Shaping a minibinder for a suppressor of fused domain protein

The surface this binder covers, on a suppressor of fused domain protein from Promicromonospora, is a long, mostly nonpolar loop beside a helical stretch bearing several acidic side chains. The binder has 65 residues and meets it mainly with the first and third of its helices. All structures and binding outcomes here are computed, and none has been tested by experiment.

Target sequence: MSLIDHFEQRLGRISGGVRKMDGLQIAHYENGRFHDVESWSTLGMSRHILTVRGTGNRYVLEAFLAVRKIPEELTADMGRCVEWIANEMVGRHEARIRGDVQQLPGVIHPLSVLDSIYFANPVYYDEEFYSVELEPNGQSAGIVWLIPVGPREARYVREHGWQRFEEQLERSDPDLLDVTRNEIV

Starting binder: FSEEEIRSWYSGQLKSIVAYMKKRGFSDEEIKEFEERYEKLLEEYLKTGDPEGLRRFVRRFLKRR

Modelled complex:
Amino acid sequence: MSLIDHFEQRLGRISGGVRKMDGLQIAHYENGRFHDVESWSTLGMSRHILTVRGTGNRYVLEAFLAVRKIPEELTADMGRCVEWIANEMVGRHEARIRGDVQQLPGVIHPLSVLDSIYFANPVYYDEEFYSVELEPNGQSAGIVWLIPVGPREARYVREHGWQRFEEQLERSDPDLLDVTRNEIV
Amino acid sequence: FSEEEIRSWYSGQLKSIVAYMKKRGFSDEEIKEFEERYEKLLEEYLKTGDPEGLRRFVRRFLKRR
Repeated sequence: MSLIDHFEQRLGRISGGVRKMDGLQIAHYENGRFHDVESWSTLGMSRHILTVRGTGNRYVLEAFLAVRKIPEELTADMGRCVEWIANEMVGRHEARIRGDVQQLPGVIHPLSVLDSIYFANPVYYDEEFYSVELEPNGQSAGIVWLIPVGPREARYVREHGWQRFEEQLERSDPDLLDVTRNEIV
Repeated sequence: FSEEEIRSWYSGQLKSIVAYMKKRGFSDEEIKEFEERYEKLLEEYLKTGDPEGLRRFVRRFLKRR
């Protein structure tokens, strides 16, 4: 199964153009598993072996972002967020994995308070989505879900750990696809 | 974040807002006026470190119909 097929089975058909930069592409998807959701993913970030700072563990990753459309107020192309995150990881040779938080240069959307990304397993999807076997060499890539979070949530992760934050997410069960949501902490 | 990183981020959002304005039928002159005000408020943010003027401007614009 190709990387594109892996994403399309969950995020929907690729729609519109695919942006290219330095062997990395950002694809846009619509009409996937969730109603009124559009998504963007990397294609080719997995050509880089990335290292978690601090542990030195090495990862091969692809990333995606999924957002619920707000037809009358939604104006932003969220692919720029995925592109920025990918450029940060590849450019610094640093992996971001479950539990990591990364501040963005600003809010993800003009109507949002969410200014950071929490990196997660794609728990809204089936477990087979979490990784994909890359056909040419049998190498597997991990799929990381980019979850927009706010400054208080990012601080919570740093102060209390990602496990406690995920417990809060389970308790509150917010719509993580809604970038205009309120913070849960 | 450096000035260039912040500028690049918000300039990208401006492009998305402009695309929205074109879809909604705003004139080229209305779009140009919005862009100029946006960029002026972005420069103010870069000088002061306070994004609130820019964010309030955009928020009010997007909430008006």

The target's loop runs from Leu104 to Val113, and the helical stretch includes Glu73, Leu74, Asp77, Trp84 and Glu88. Each mutant is made from the current lead, the best design so far, and compared with it. Substitutions are always in the binder.

1. Is there any binding benefit from E5Y + I6Y + Y20A? Prediction: None, the set is a large liability. In helix 1, Tyr5 removes a like-charge pairing with the target's Glu88 but hardly makes contact itself. Tyr6 rests on the target's Pro105, which Ile6 only grazed, and Ala20 sits against its Leu74, where Tyr20 made light contact. The binder's Arg65 loses its salt bridge to the target's Glu72. Losing the ring at position 20 may matter, but no single substitution can be blamed.

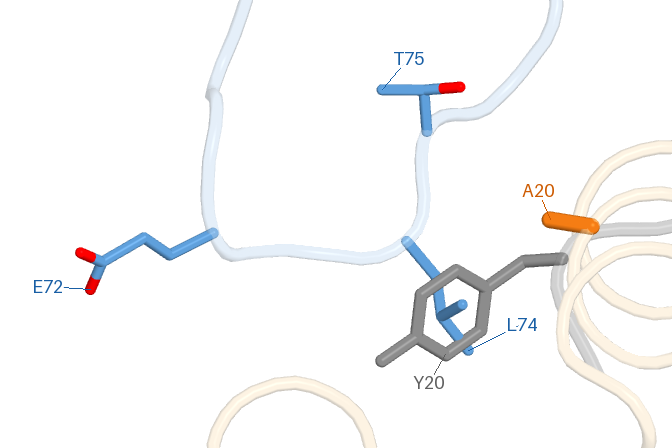
Y20A beside target residues Glu72, Leu74 and Thr75, with the old side chain in gray, the new one in orange and the target's residues in blue. Each close-up shows one of several predicted models, with close polar atoms joined by dashes; the text goes by what most predictions agree on, which may be fewer bonds.

2. What does Q13L + E36R + R55Q do to the interaction? Prediction: Nothing notable, the interaction holds. Leu13 in helix 1 trades glutamine's hydrogen bonds to the target's Val107 and Ile108 backbone for contact with Asp77, staying against Pro110. Gln55 in helix 3 gives up arginine's hydrogen bond to the target's Ser112 backbone. Position 36, in helix 2, has no lasting target contact either way. Gains and losses could be cancelling, and the starting design remains the lead.

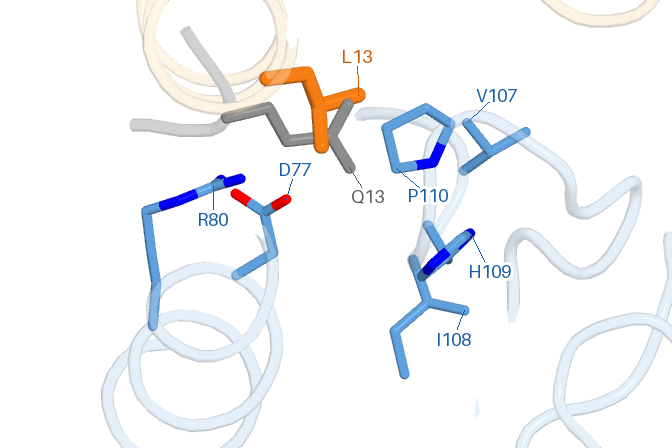
Q13L with target residues Asp77, Val107, Ile108 and Pro110.

3. Does the I17S mutant bind more tightly than the current lead? Prediction: Yes, much more tightly. Ile17 in helix 1 lies against the target's Pro110, whereas serine only brushes it. Yet other binder residues gain: Trp9 reaches the target's Arg80, Gln13 its His109 and Ser16 its Leu74, although the Arg65 salt bridge goes. Perhaps the bulky, branched isoleucine keeps the helix from settling into place. I17S is carried forward.

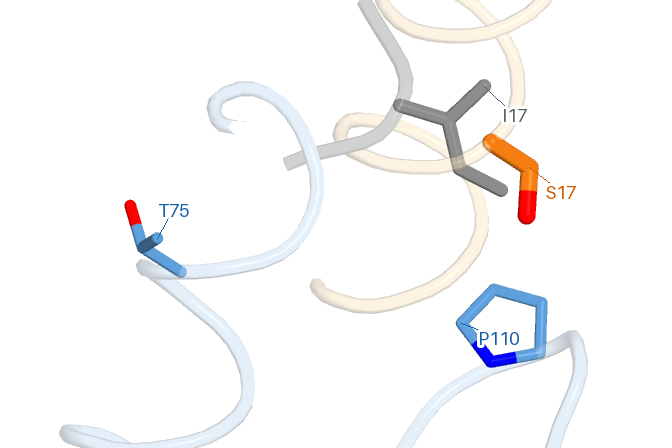
I17S with target residues Thr75 and Pro110.

4. In which direction does R55Y push binding? Prediction: Nowhere, it stays put. In the new lead, Arg55 lies on the target's Val107 and forms a salt bridge with Asp115. Tyrosine keeps only the Val107 contact, while the binder's Lys63 picks up the target's Leu111. The salt bridge appears dispensable, and the lead keeps Arg55.

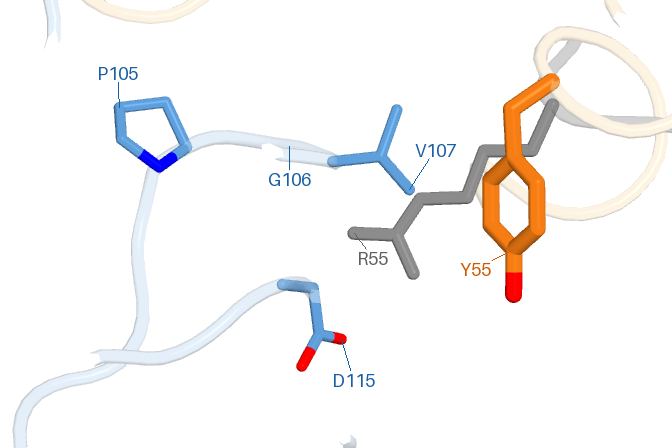
R55Y with target residues Val107 and Asp115.

5. Is S16M + A19N + Y20Q a downgrade from the current lead? Prediction: Yes, a large one. All three sit in helix 1. Met16 touches the target's Ala76 and Asp77 but loses serine's hydrogen bond to Asp77 and its contact with Leu74. Asn19 lets go of the target's Glu73. Tyr20 now spans the target's Pro71, Leu74 and Leu111, a nonpolar patch suited to a ring, while Gln20 reaches just Leu74 and Thr75. Any of these losses could contribute.

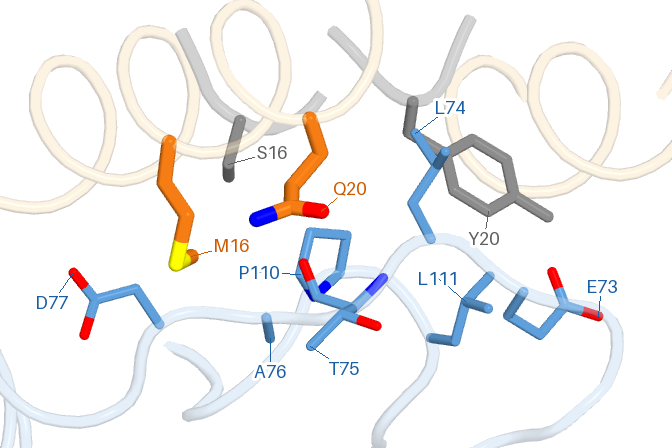
S16M and Y20Q with target residues Leu74, Thr75, Ala76, Asp77 and Leu111.

6. Does Q13R bring any binding benefit? Prediction: None, it is a liability. Arginine makes a salt bridge with the target's Asp77 and a hydrogen bond to the Ile108 backbone, but abandons glutamine's contacts with Val107, His109 and Pro110. The binder's Trp9 also loses its Arg80 contact and its hydrogen bond to the Val107 backbone. The new charge pair seems not to repay the disturbance along the loop.

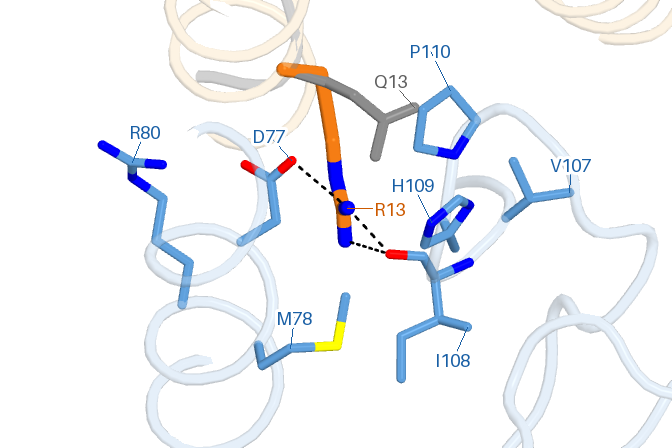
Q13R with target residues Asp77, Ile108, His109 and Pro110.

7. How does E5F + W9I + S16I affect the interaction? Prediction: It loosens it greatly. The mutant cannot be placed on the target with confidence, so its contacts are unknown. In the lead, Glu5 is near the target's Glu88 and Ser16 bonds to its Asp77. Trp9 bridges the target's helix (Arg80, Cys81, Trp84) and loop (Leu104 to Gly106), and hydrogen bonds to the Val107 backbone. Isoleucine has neither that reach nor a side-chain donor, making W9I a natural suspect, though it is not tested alone.

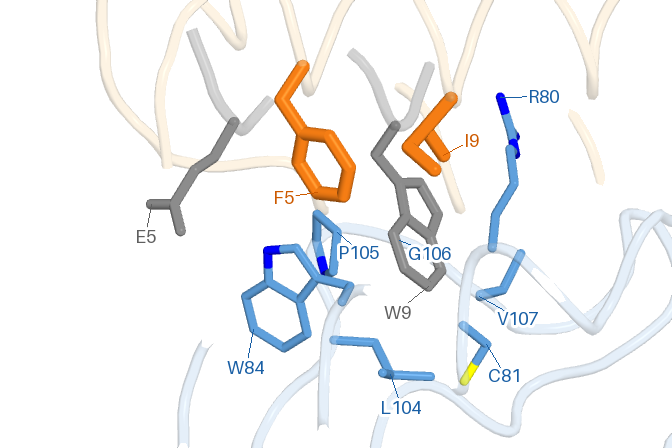
W9I and E5F with target residues Arg80, Cys81, Trp84 and Leu104 to Val107.

8. Does K23E give a tighter binder than the current lead? Prediction: No, binding is essentially unchanged. Lys23 in helix 1 forms a salt bridge with the target's Glu73. Glutamate stays in contact but puts like charges together. Surrounding water may screen the pair enough for the reversal to matter little.

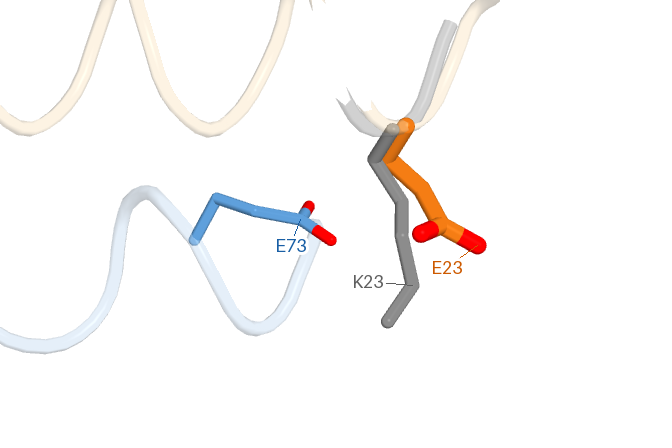
K23E with target residue Glu73.

9. Which way does K23N move binding? Prediction: Neither way. Asparagine swaps the salt bridge for a hydrogen bond to the same Glu73, and the binder's Lys63 gains contact with the target's Leu111. Positive, negative and neutral side chains all fare alike at position 23, and lysine stays.

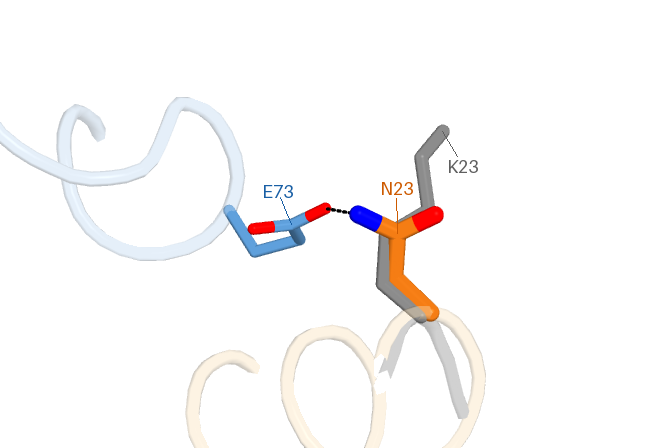
K23N with target residue Glu73.

10. Should E5N be considered a downgrade? Prediction: No, it is a lateral move. Asn5 removes the like-charge pairing with the target's Glu88 and hydrogen bonds to its Trp84. Both look helpful, but the result suggests that the repulsion costs little to begin with. The lead keeps Glu5.

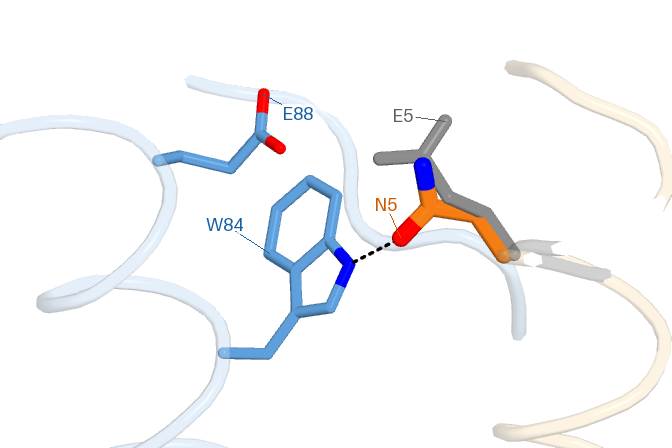
E5N with target residues Trp84 and Glu88.

11. Is there a binding benefit from Q13L alone? Prediction: Yes, a clear one. Leucine gives up glutamine's hydrogen bond to the target's Val107 backbone and keeps its contacts with His109 and Pro110, while the binder's Leu62 slips off Pro110. A nonpolar side chain probably suits these rings better, and costs less to withdraw from water. Mutant 2 showed no gain with this substitution, but it had other changes and still carried Ile17. Q13L joins the lead.

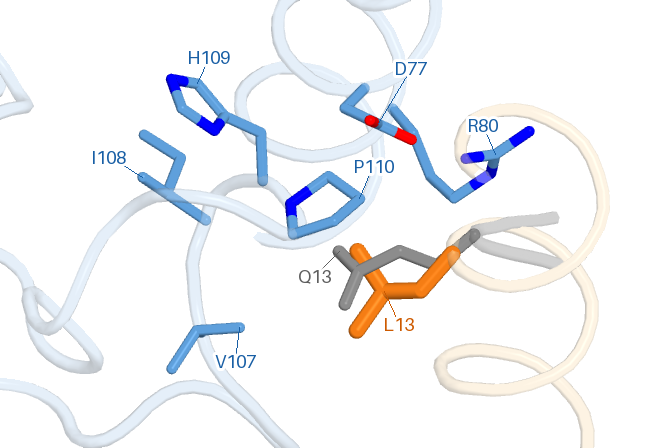
Q13L with target residues Val107, His109 and Pro110.

12. What does S16R do to the interaction? Prediction: It loosens it. Arginine hydrogen bonds to the target's backbone at Leu74, Ala76 and Ile108, but serine's bond to Asp77 is gone. The binder's Ala19, Tyr20 and Arg55 lose contact with the target's Glu73, Leu111 and Asp115, respectively. A long side chain may crowd this spot, which would also fit the poor results of the mutants containing Met16 or Ile16.

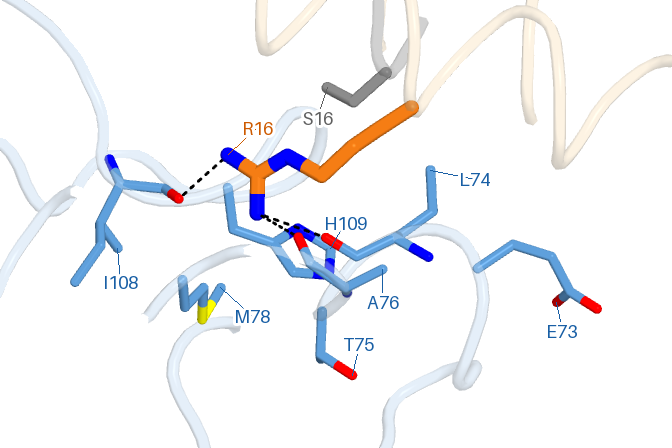
S16R with target residues Leu74, Ala76 and Ile108.

13. Does the R55Q mutant bind more tightly than the current lead? Prediction: No, about the same. Like tyrosine, glutamine stays on the target's Val107 and forfeits the Asp115 salt bridge, while the binder's Arg59 gains contact with the target's Leu111. Position 55 again seems not to need its charge, and the lead is unchanged.

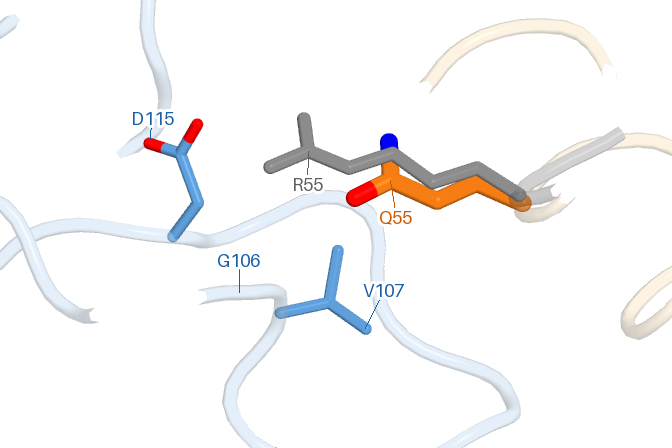
R55Q with target residues Val107 and Asp115.

14. In which direction does Y10M push binding? Prediction: It stays where it is. Tyr10 in helix 1 rests on the target's Gly106, and methionine only skims Pro105 and Gly106. The binder's Arg55 leaves the target's Asp115, but its Tyr45 bonds to the Pro105 backbone and its Leu62 returns to Pro110. These shifts may offset one another, and Tyr10 stays.

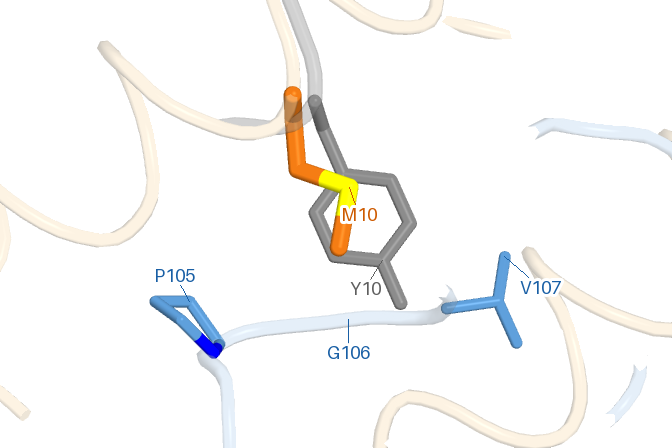
Y10M with target residues Pro105 and Gly106.

15. Is F1N + M21A + V58T a downgrade from the current lead? Prediction: No, an upgrade. At the binder's N-terminus, Phe1 lies across the target's Trp84, Gln103, Leu104 and Pro105. Asn1 keeps Pro105 and hydrogen bonds to the Leu104 backbone. Position 21 in helix 1 makes no persistent target contact before or after, and Thr58 in helix 3 sits on Pro110 as valine did. The binder's Ser17 and Arg59 gain contact with the target's Pro110 and Leu111, respectively, hinting at a closer fit around the loop. The credit cannot be divided, and all three are carried forward.

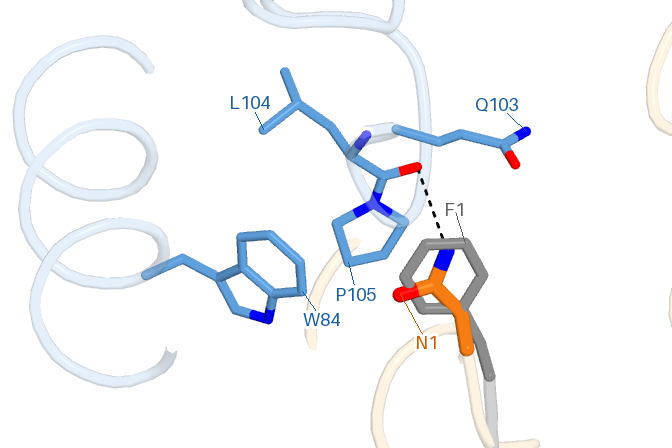
F1N with target residues Trp84, Gln103, Leu104 and Pro105.

16. Does L62A offer any binding benefit? Prediction: None, it is a major liability. Leu62 in helix 3 covers the target's Pro110 and Leu111. Alanine still touches both, but a methyl group can bury far less of that greasy surface. The binder's Ser17, Arg55 and Lys63 also lose contact with the target's Pro110, Asp115 and Leu111, respectively, suggesting that leucine steadies the surrounding interface.

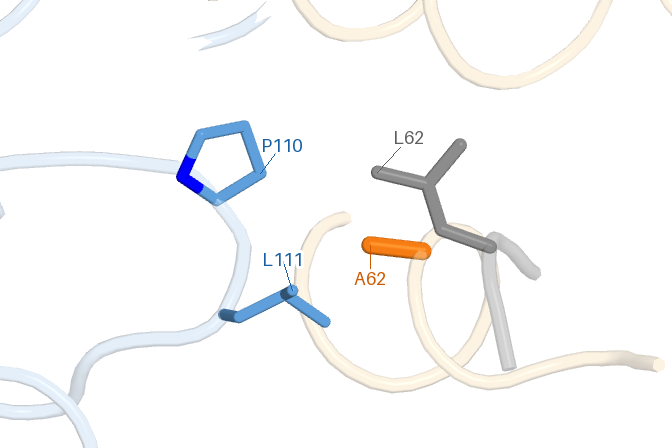
L62A with target residues Pro110 and Leu111.

17. What does L13V do to the interaction? Prediction: Nothing notable. The shorter valine keeps the target's Pro110 but loses His109, while the binder's Trp9 gains packing against the target's Val107. Nonpolar character seems to matter more here than exact size, and the lead keeps Leu13.

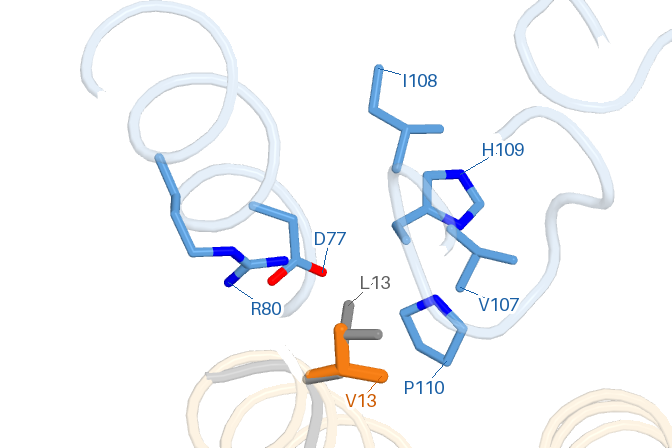
L13V with target residues Val107, His109 and Pro110.

The best design overall is mutant 15, which carries F1N + Q13L + I17S + M21A + V58T. It is predicted to bind far better than the starting design, with a confidently modelled interface.

Final binder: NSEEEIRSWYSGLLKSSVAYAKKRGFSDEEIKEFEERYEKLLEEYLKTGDPEGLRRFTRRFLKRR

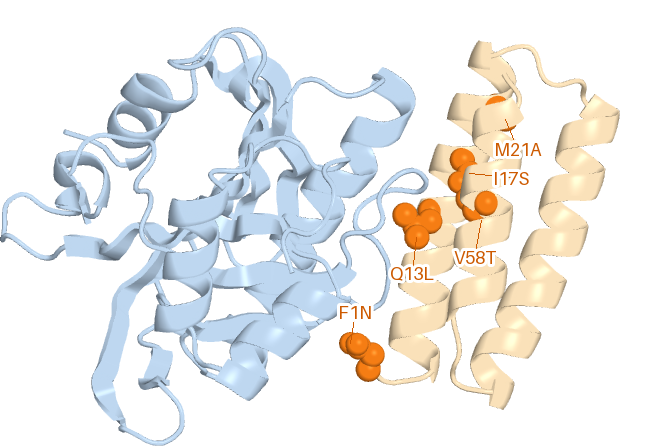
The whole final complex, with the target in pale blue, the binder in pale orange and the side chains that differ from the start as orange spheres.

For this target, the predictions favor a close, largely nonpolar fit around its Pro110 and Leu111. On the binder, that means leucine or valine at position 13, leucine's bulk at 62, and a small serine in place of isoleucine at 17. Serine also suits position 16, where it bonds to the target's Asp77. Trp9, between the target's helix and loop, and Tyr20, on its Pro71, Leu74 and Leu111, look worth keeping, though each is replaced only alongside other substitutions. Asn1, Ala21 and Thr58 are favored as a set.

The predictions argue against arginine at binder positions 13 and 16, despite the polar bonds it adds, and against trimming Leu62 to alanine. Position 10 tolerates methionine, and adjusting charge at 5, 23 or 55 makes little computed difference, so the fit against the target's loop deserves attention first.